The target is a DUF3168 domain-containing protein from Cytophagaceae.

Target sequence: MKKTPLDILTILYKLLFASSLKTAITGSVYKQKRPTGSVLEDVVVNSLPVSGDQLQRGAGNVNIYVPDLLETVAGTELRIVDTARLKVLAELAVPLLTEFNCQQYRFWLGPTDVFEEPDTGQTYLNFRIEFQFFP

Starting antibody Fv, numbered sequentially along each chain: VH: QVQLVQSGAEVKKPGSSVKVSCKASGGTFSEYLIHWVRQAPGQGLEWIGRILALFDIINYNQKFKGRATITADKSTSTAYMELSSLRSEDTAVYYCAREDDDDPEIIAYWGQGTLVTVSS VL: QIQLTQSPSSLSASVGDRVTITCSASSSSYDLYWYQQKPGKAPKAWIYYASNLMSGVPSRFSGSGSGTDYTLTISSLQPEDFATYYCQQIEGPPFTFGGGTKVEIK

Predicted structure:
Amino acid sequence: MKKTPLDILTILYKLLFASSLKTAITGSVYKQKRPTGSVLEDVVVNSLPVSGDQLQRGAGNVNIYVPDLLETVAGTELRIVDTARLKVLAELAVPLLTEFNCQQYRFWLGPTDVFEEPDTGQTYLNFRIEFQFFP
Amino acid sequence: QVQLVQSGAEVKKPGSSVKVSCKASGGTFSEYLIHWVRQAPGQGLEWIGRILALFDIINYNQKFKGRATITADKSTSTAYMELSSLRSEDTAVYYCAREDDDDPEIIAYWGQGTLVTVSS
Amino acid sequence: QIQLTQSPSSLSASVGDRVTITCSASSSSYDLYWYQQKPGKAPKAWIYYASNLMSGVPSRFSGSGSGTDYTLTISSLQPEDFATYYCQQIEGPPFTFGGGTKVEIK
């Protein structure tokens, strides 16, 4: 049966919602977007296009949001990345996302990156998750 | 049609253990959260724990940690909940339930319940 | 863990009455769910994300609220609505339920 981006979204959401990462964060796990203006630690899952081939491939993103720290540097208050907190949450996420195989699909960890979210004064860690679906 | 069929009623003595089974039919099992919820006579619902068998993820209500053991057999599409060191206050109907097809936060499909009576 | 307090614990009402059930959380919650349970039956999921009706739930049911205070309302009570209603918070684990509100025929 042909798969769609919604299948990737559902797989990643269920995994993360059931996981210790969900328990460790102050917010929750969301599909596509989190509540507007959230300043909590949230996990957001989205999906990229899925191929139409007989052996389908696709990808998803897992974004982990953490509030920035306020520090005074040379008399100026700056928001800086809370690298310690991001690392703690990454240590919970990476084992879940590195690689998985079952009869219907497999996924594995692709590129990772770190992005600013200035609207909420946060930083998010992005995990690209690659998928392959079996006929 | 998704159906969850539980093992039959049991009468147990204090201090013993009970293992309730929950067999899923009409759908896949290991890809969905299976919850265990109990209800004492005339009382409300109490969440015991859940399992996501595909990923071997299990969560317990802290109240039951150490006494409850939730397991699954993927080959038979059967989840189990074992409660040890039984007391009279453990007398309840024990439900298994599966998450919704699309939203794992919704407990959508419920078994018929298993009455466990603990008396001497 | 979040504690849920439902009010009232029971009520008697007539067919056609407007019924309101409340659920208060001990701390702020993003979402709260409602379940209907008839005697001798397993619960049924009824309302999710505070205000969204499950498929097949009649439109006379509505949910509202946010933060700590939530309501379930039946605009015109019907004979099939006599049941116990439970709220549930999803911030868990544990995923605690309220104590229930029994709606009885007058």

All structures and outcomes here are computed predictions, and none has been checked by experiment.

Trial 1 makes the mutation VH Y32W, which is predicted to be tolerated, with no real change. In CDR-H1, VH Tyr32 only grazes target Lys14, and tryptophan finds no stable contact at all. The larger ring appears to add nothing, and the starting design remains the current lead.

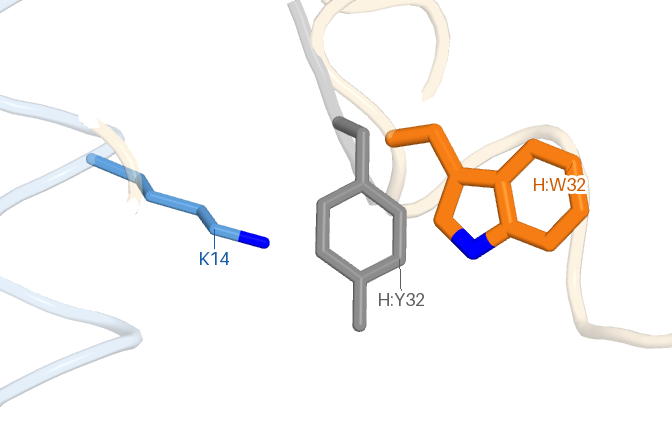
VH Y32W is shown beside target Lys14, with the old side chain in gray, the new one in orange and the target in blue. Here and below, any dashes link polar atoms that lie close in one sampled model; the text counts only contacts that most of the models share.

Trial 2 pairs VH Y32H with VH L54I, giving a predicted gain and a new lead. VH His32 brushes target Lys14 as tyrosine did, and VH Ile54 in CDR-H2 rests against target Phe100 as leucine did. These contacts do not explain the gain, and neither mutation can be credited alone.

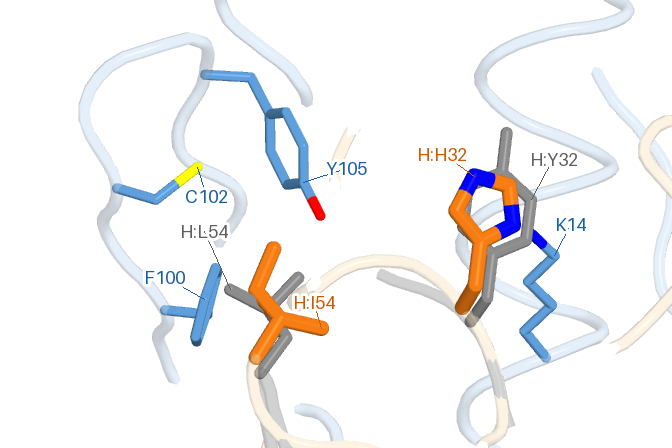
VH L54I and Y32H are shown with target Lys14, Phe100, Cys102 and Tyr105.

In trial 3, VH L52K is predicted to be severely damaging. VH Leu52 lies against target Lys14 and Ala18, whereas the lysine variant cannot be placed reliably on the target. A likely reason is that it gives up nonpolar packing and brings one positive charge close to another. Leucine stays.

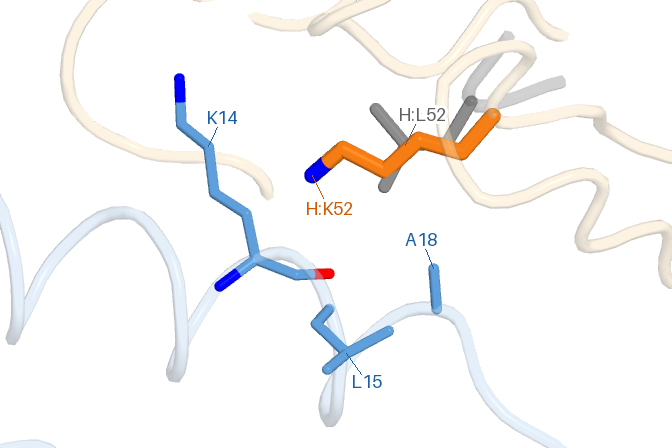
VH L52K is shown near target Lys14, Leu15 and Ala18.

Trial 4, VL P93T in CDR-L3, is computed to be favorable and is carried forward. VL Pro93 sits against target Thr23, which the new threonine only skims. Elsewhere, VH His32 gains a hydrogen bond to target Lys14. Removing a rigid proline may let the antibody settle differently, since the local contact offers no explanation.

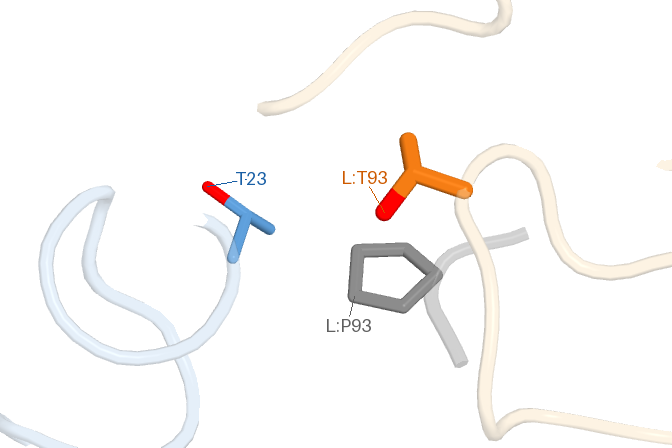
VL P93T is shown next to target Thr23.

Trial 5 combines VH H32D and VH F55I, and the result is a large predicted loss. In the current lead, VH His32 hydrogen-bonds to target Lys14, and VH Phe55 nestles among target Leu15, Phe100 and Phe107. The variant has no dependable bound model and is dropped. Losing an aromatic ring from that hydrophobic patch is a plausible cause, though the aspartate may contribute.

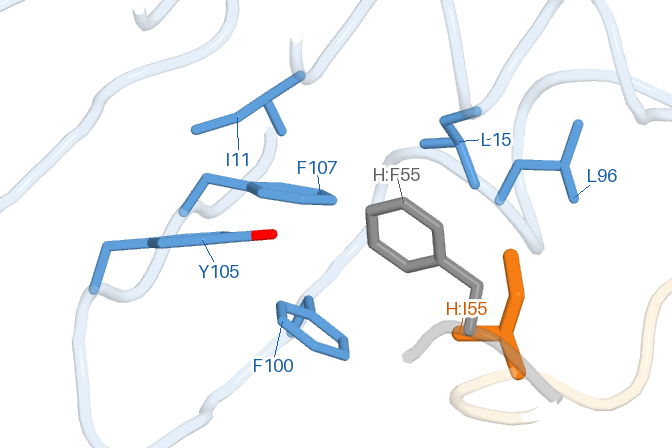
VH F55I is shown among target Ile11, Leu15, Leu96, Phe100, Tyr105 and Phe107.

With VH N59D, trial 6 leaves predicted binding about the same. VH Asn59 makes only glancing contact with target Ala18, and aspartate makes no lasting contact. The position seems peripheral enough to accept a charge, and the lead keeps its asparagine.

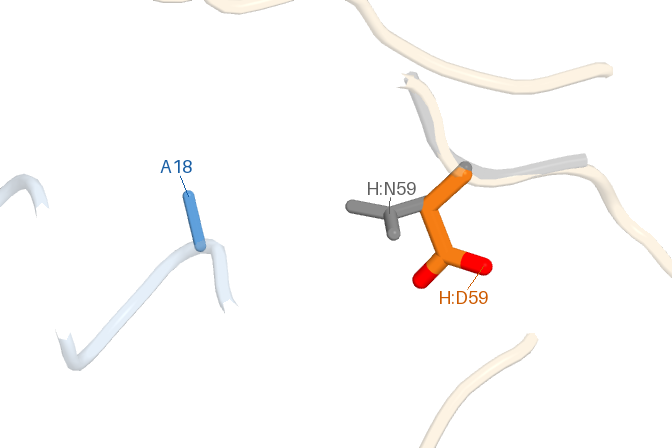
VH N59D is shown beside target Ala18.

Trial 7 introduces VH H32Y, VH I54L and VL E91Y, producing a poorer predicted binder. VL Glu91 scarcely reaches the target, while tyrosine there makes a backbone hydrogen bond with target Lys22 and lies against target Gly27 and Ser28. VH Glu105 also trades its packing against target Phe17 for a salt bridge to target Lys31. However, VH Tyr32 loses histidine's bond to target Lys14, while VH Leu54 still meets target Phe100. Undoing the pair from trial 2 may cost more than the new contacts return, and none of these mutations is kept.

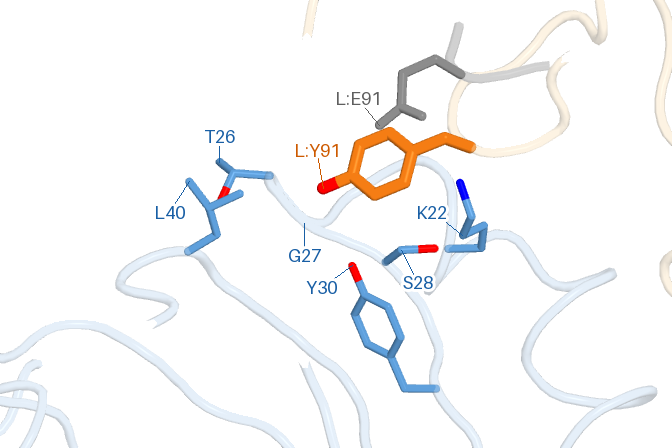
VL E91Y is shown with target Lys22, Thr26, Gly27, Ser28, Tyr30 and Leu40.

Trial 8 tests VH E99K in CDR-H3, which is predicted to bind far more weakly. VH Glu99 forms a salt bridge with target Lys14, but lysine holds no stable contact. VH His32 also loses its bond to that target residue, and VH Leu33 and Leu52 lose their packing against target Phe17 and Ala18, respectively. The charge pair seems to steady the surrounding interface, and the lead retains it.

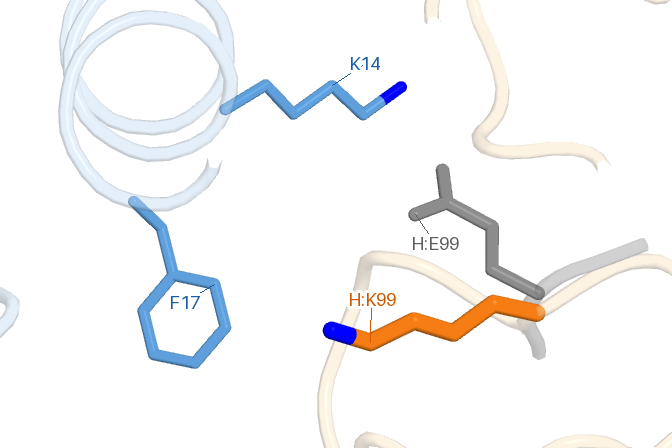
VH E99K is shown with target Lys14 and Phe17.

In trial 9, VH I54Y and VH N59V together are computed to be strongly unfavorable. VH Tyr54 touches target Phe100 as isoleucine did, and VH Val59 exchanges asparagine's faint contact for packing against target Ser19 and Thr23. Other packing appears nearby, but the bond from VH His32 to target Lys14 disappears. The mutations may shift the antibody out of a better fit, so added contact need not mean improvement. The lead is unchanged.

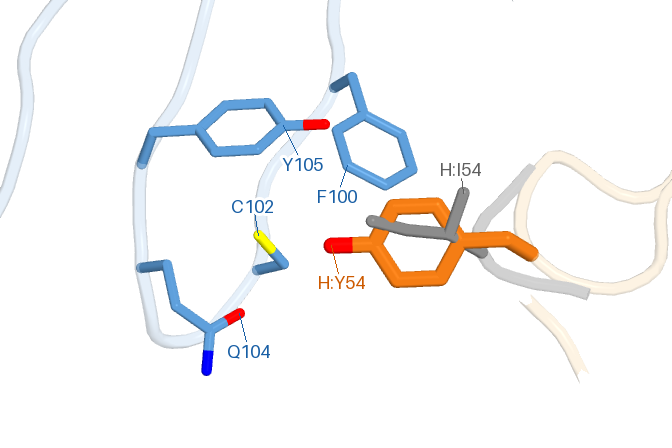
VH I54Y is shown against target Phe100, Cys102, Gln104 and Tyr105.

Trial 10 brings together VH P104D, VH E105S and VL P94I, a set that is predicted to be advantageous and becomes the current lead. Where VH Pro104 leaned on target Tyr13, aspartate keeps that contact and adds a backbone hydrogen bond to it, packing against target Phe17 and a salt bridge to target Lys14. VH Ser105 retains little of glutamate's contact with target Phe17, and VL position 94 has no steady partner before or after. Backbone hydrogen bonds form with target Lys22 and Lys31, while VH Glu31 and His32 lose their bonds to target Lys14. Another acid near that lysine makes chemical sense, but its share of the gain is unknown.

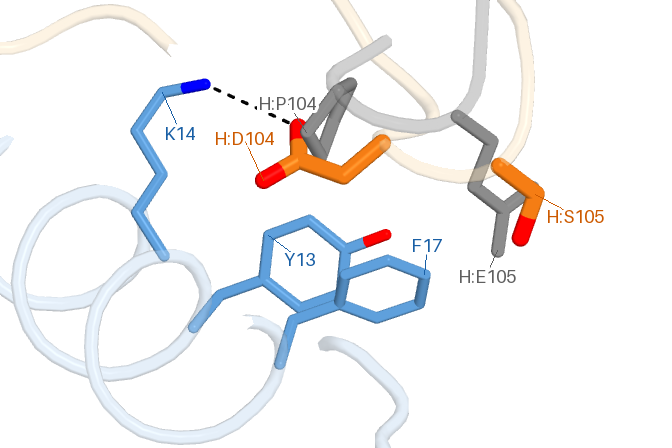
VH P104D and E105S are shown with target Tyr13, Lys14 and Phe17.

Trial 11 makes VH F55V alone, at a large predicted loss. Valine still reaches target Leu15 and Phe100 but lacks phenylalanine's contact with target Phe107, and VH Leu52 comes away from target Lys14. Hydrophobic character alone appears insufficient here, probably because the patch needs a side chain large enough to span it. Phenylalanine is retained.

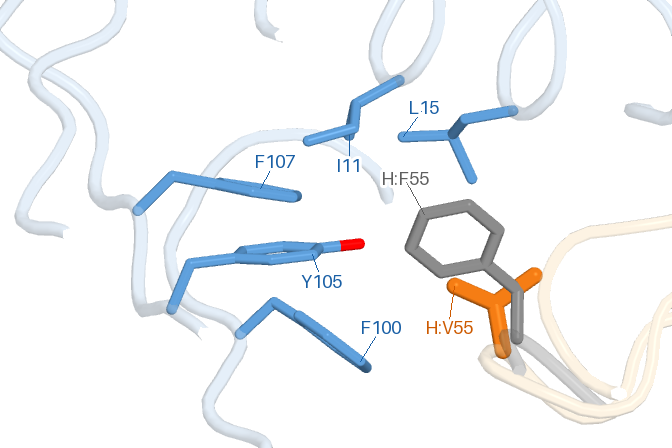
VH F55V is shown among target Ile11, Leu15, Phe100, Tyr105 and Phe107.

Trial 12, with VH I54V, VH N59Y and VL G92D, gives a much poorer predicted binder and is set aside. VH Ile54 now touches both target Phe100 and Tyr105, and the shorter valine keeps only the former. VH Tyr59 replaces a marginal contact with a hydrogen bond to the backbone of target Ser20. VL Asp92 meets target Thr23 but gives up glycine's backbone bond to target Lys22. Reduced packing and lost glycine flexibility could both matter, though the three effects cannot be separated.

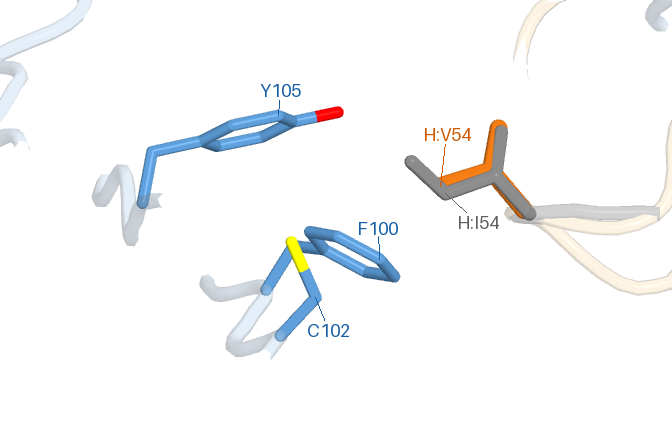
VH I54V is shown with target Phe100, Cys102 and Tyr105.

In trial 13, the combination of VH R50Y, F55S and S105A is predicted to be highly damaging. VH Tyr50 keeps arginine's packing against target Ala18 and adds a bond to its backbone, while VH Ala105, like serine, only grazes target Phe17. VH Ser55 loses target Phe100 and Phe107 and hardly reaches target Leu15. Given trial 11, a small polar group in this hydrophobic patch is the likeliest cause. The current lead stands.

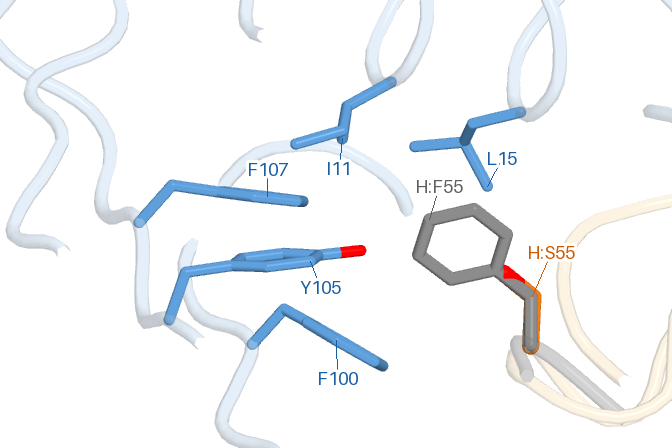
VH F55S is shown among target Ile11, Leu15, Phe100, Tyr105 and Phe107.

Trial 14 applies VH L33A, D104P and S105E, and this variant is predicted to bind more tightly, taking over as the lead. VH Leu33 only brushed target Ala18, and alanine has no steady contact. VH Pro104 gives up aspartate's salt bridge and hydrogen bond but lies across target Tyr13, Lys14 and Phe17. VH Glu105 reaches further than serine, packing against both rings and hydrogen-bonding to target Tyr13, and VH His32 regains its bond to target Lys14. Both directions of the swap at VH 104 and 105 have thus accompanied gains, so their value may depend on context, or the accompanying mutations may be responsible.

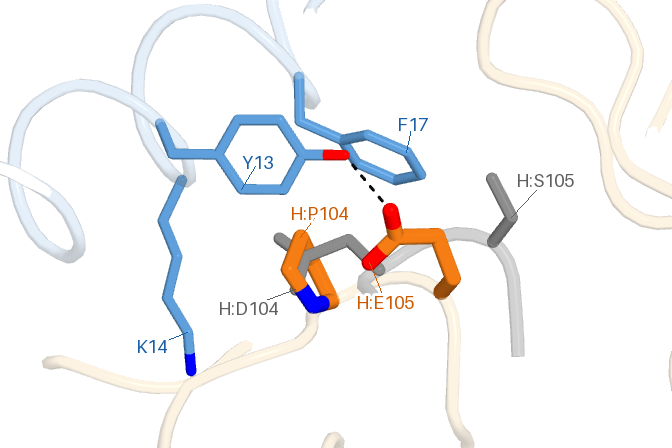
VH D104P and S105E are shown with target Tyr13, Lys14 and Phe17.

Trial 15 combines VH R50V, VH I57N and VL T93W, which is computed to be unfavorable and is not kept. VH Val50 loses arginine's contact with target Phe17. VH Asn57 replaces isoleucine's packing against target Ala18 with a bond to its backbone, while VH Asn59 loses its own bond there. VL Trp93 keeps threonine's contact with target Ala18 and adds target Phe17, which apparently does not offset the losses in VH.

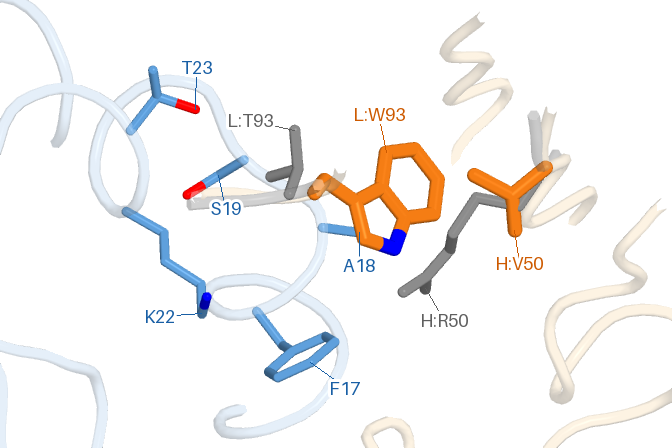
VL T93W and VH R50V are shown with target Phe17, Ala18, Ser19, Lys22 and Thr23.

The best design overall comes from trial 14 and is a far better predicted binder than the start. It carries VH Y32H, L33A and L54I with VL P93T and P94I.

Its sequence is: VH: QVQLVQSGAEVKKPGSSVKVSCKASGGTFSEHAIHWVRQAPGQGLEWIGRILAIFDIINYNQKFKGRATITADKSTSTAYMELSSLRSEDTAVYYCAREDDDDPEIIAYWGQGTLVTVSS VL: QIQLTQSPSSLSASVGDRVTITCSASSSSYDLYWYQQKPGKAPKAWIYYASNLMSGVPSRFSGSGSGTDYTLTISSLQPEDFATYYCQQIEGTIFTFGGGTKVEIK

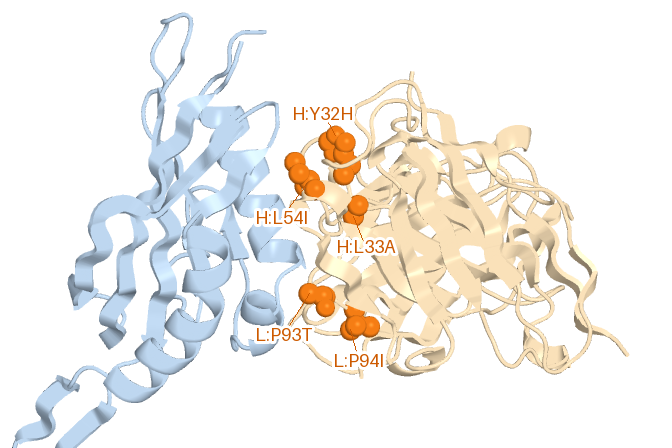
The whole complex is shown with the target in pale blue, the binder in pale orange and the side chains that differ from the start as orange spheres.

For this target, the predictions favor a binder that covers a hydrophobic patch and complements a nearby lysine. Single mutations give the clearest evidence: a large aromatic ring at VH 55 spans target Leu15, Phe100 and Phe107, an acid at VH 99 pairs with target Lys14, and leucine is much preferred to lysine at VH 52. Combined mutations suggest, less firmly, isoleucine at VH 54 against target Phe100 and Tyr105, and a hydrogen-bonding histidine at VH 32 beside target Lys14.

Around these anchors, the best model covers target Tyr13 and Phe17 with VH Pro104 and Glu105, and VH Arg50, VL Ile90 and VL Phe95 also meet the latter ring. VH Ile57 and VL Thr93 pack against target Ala18, with threonine favored over proline. The aspartates at VH 100 to 103 make polar contacts with target Thr10, Lys14 and Lys31, and VL Gly92 makes a backbone bond to target Lys22.

The predictions argue against shrinking VH Phe55, placing positive charge beside target Lys14, or seeking extra peripheral contacts at the expense of these central ones.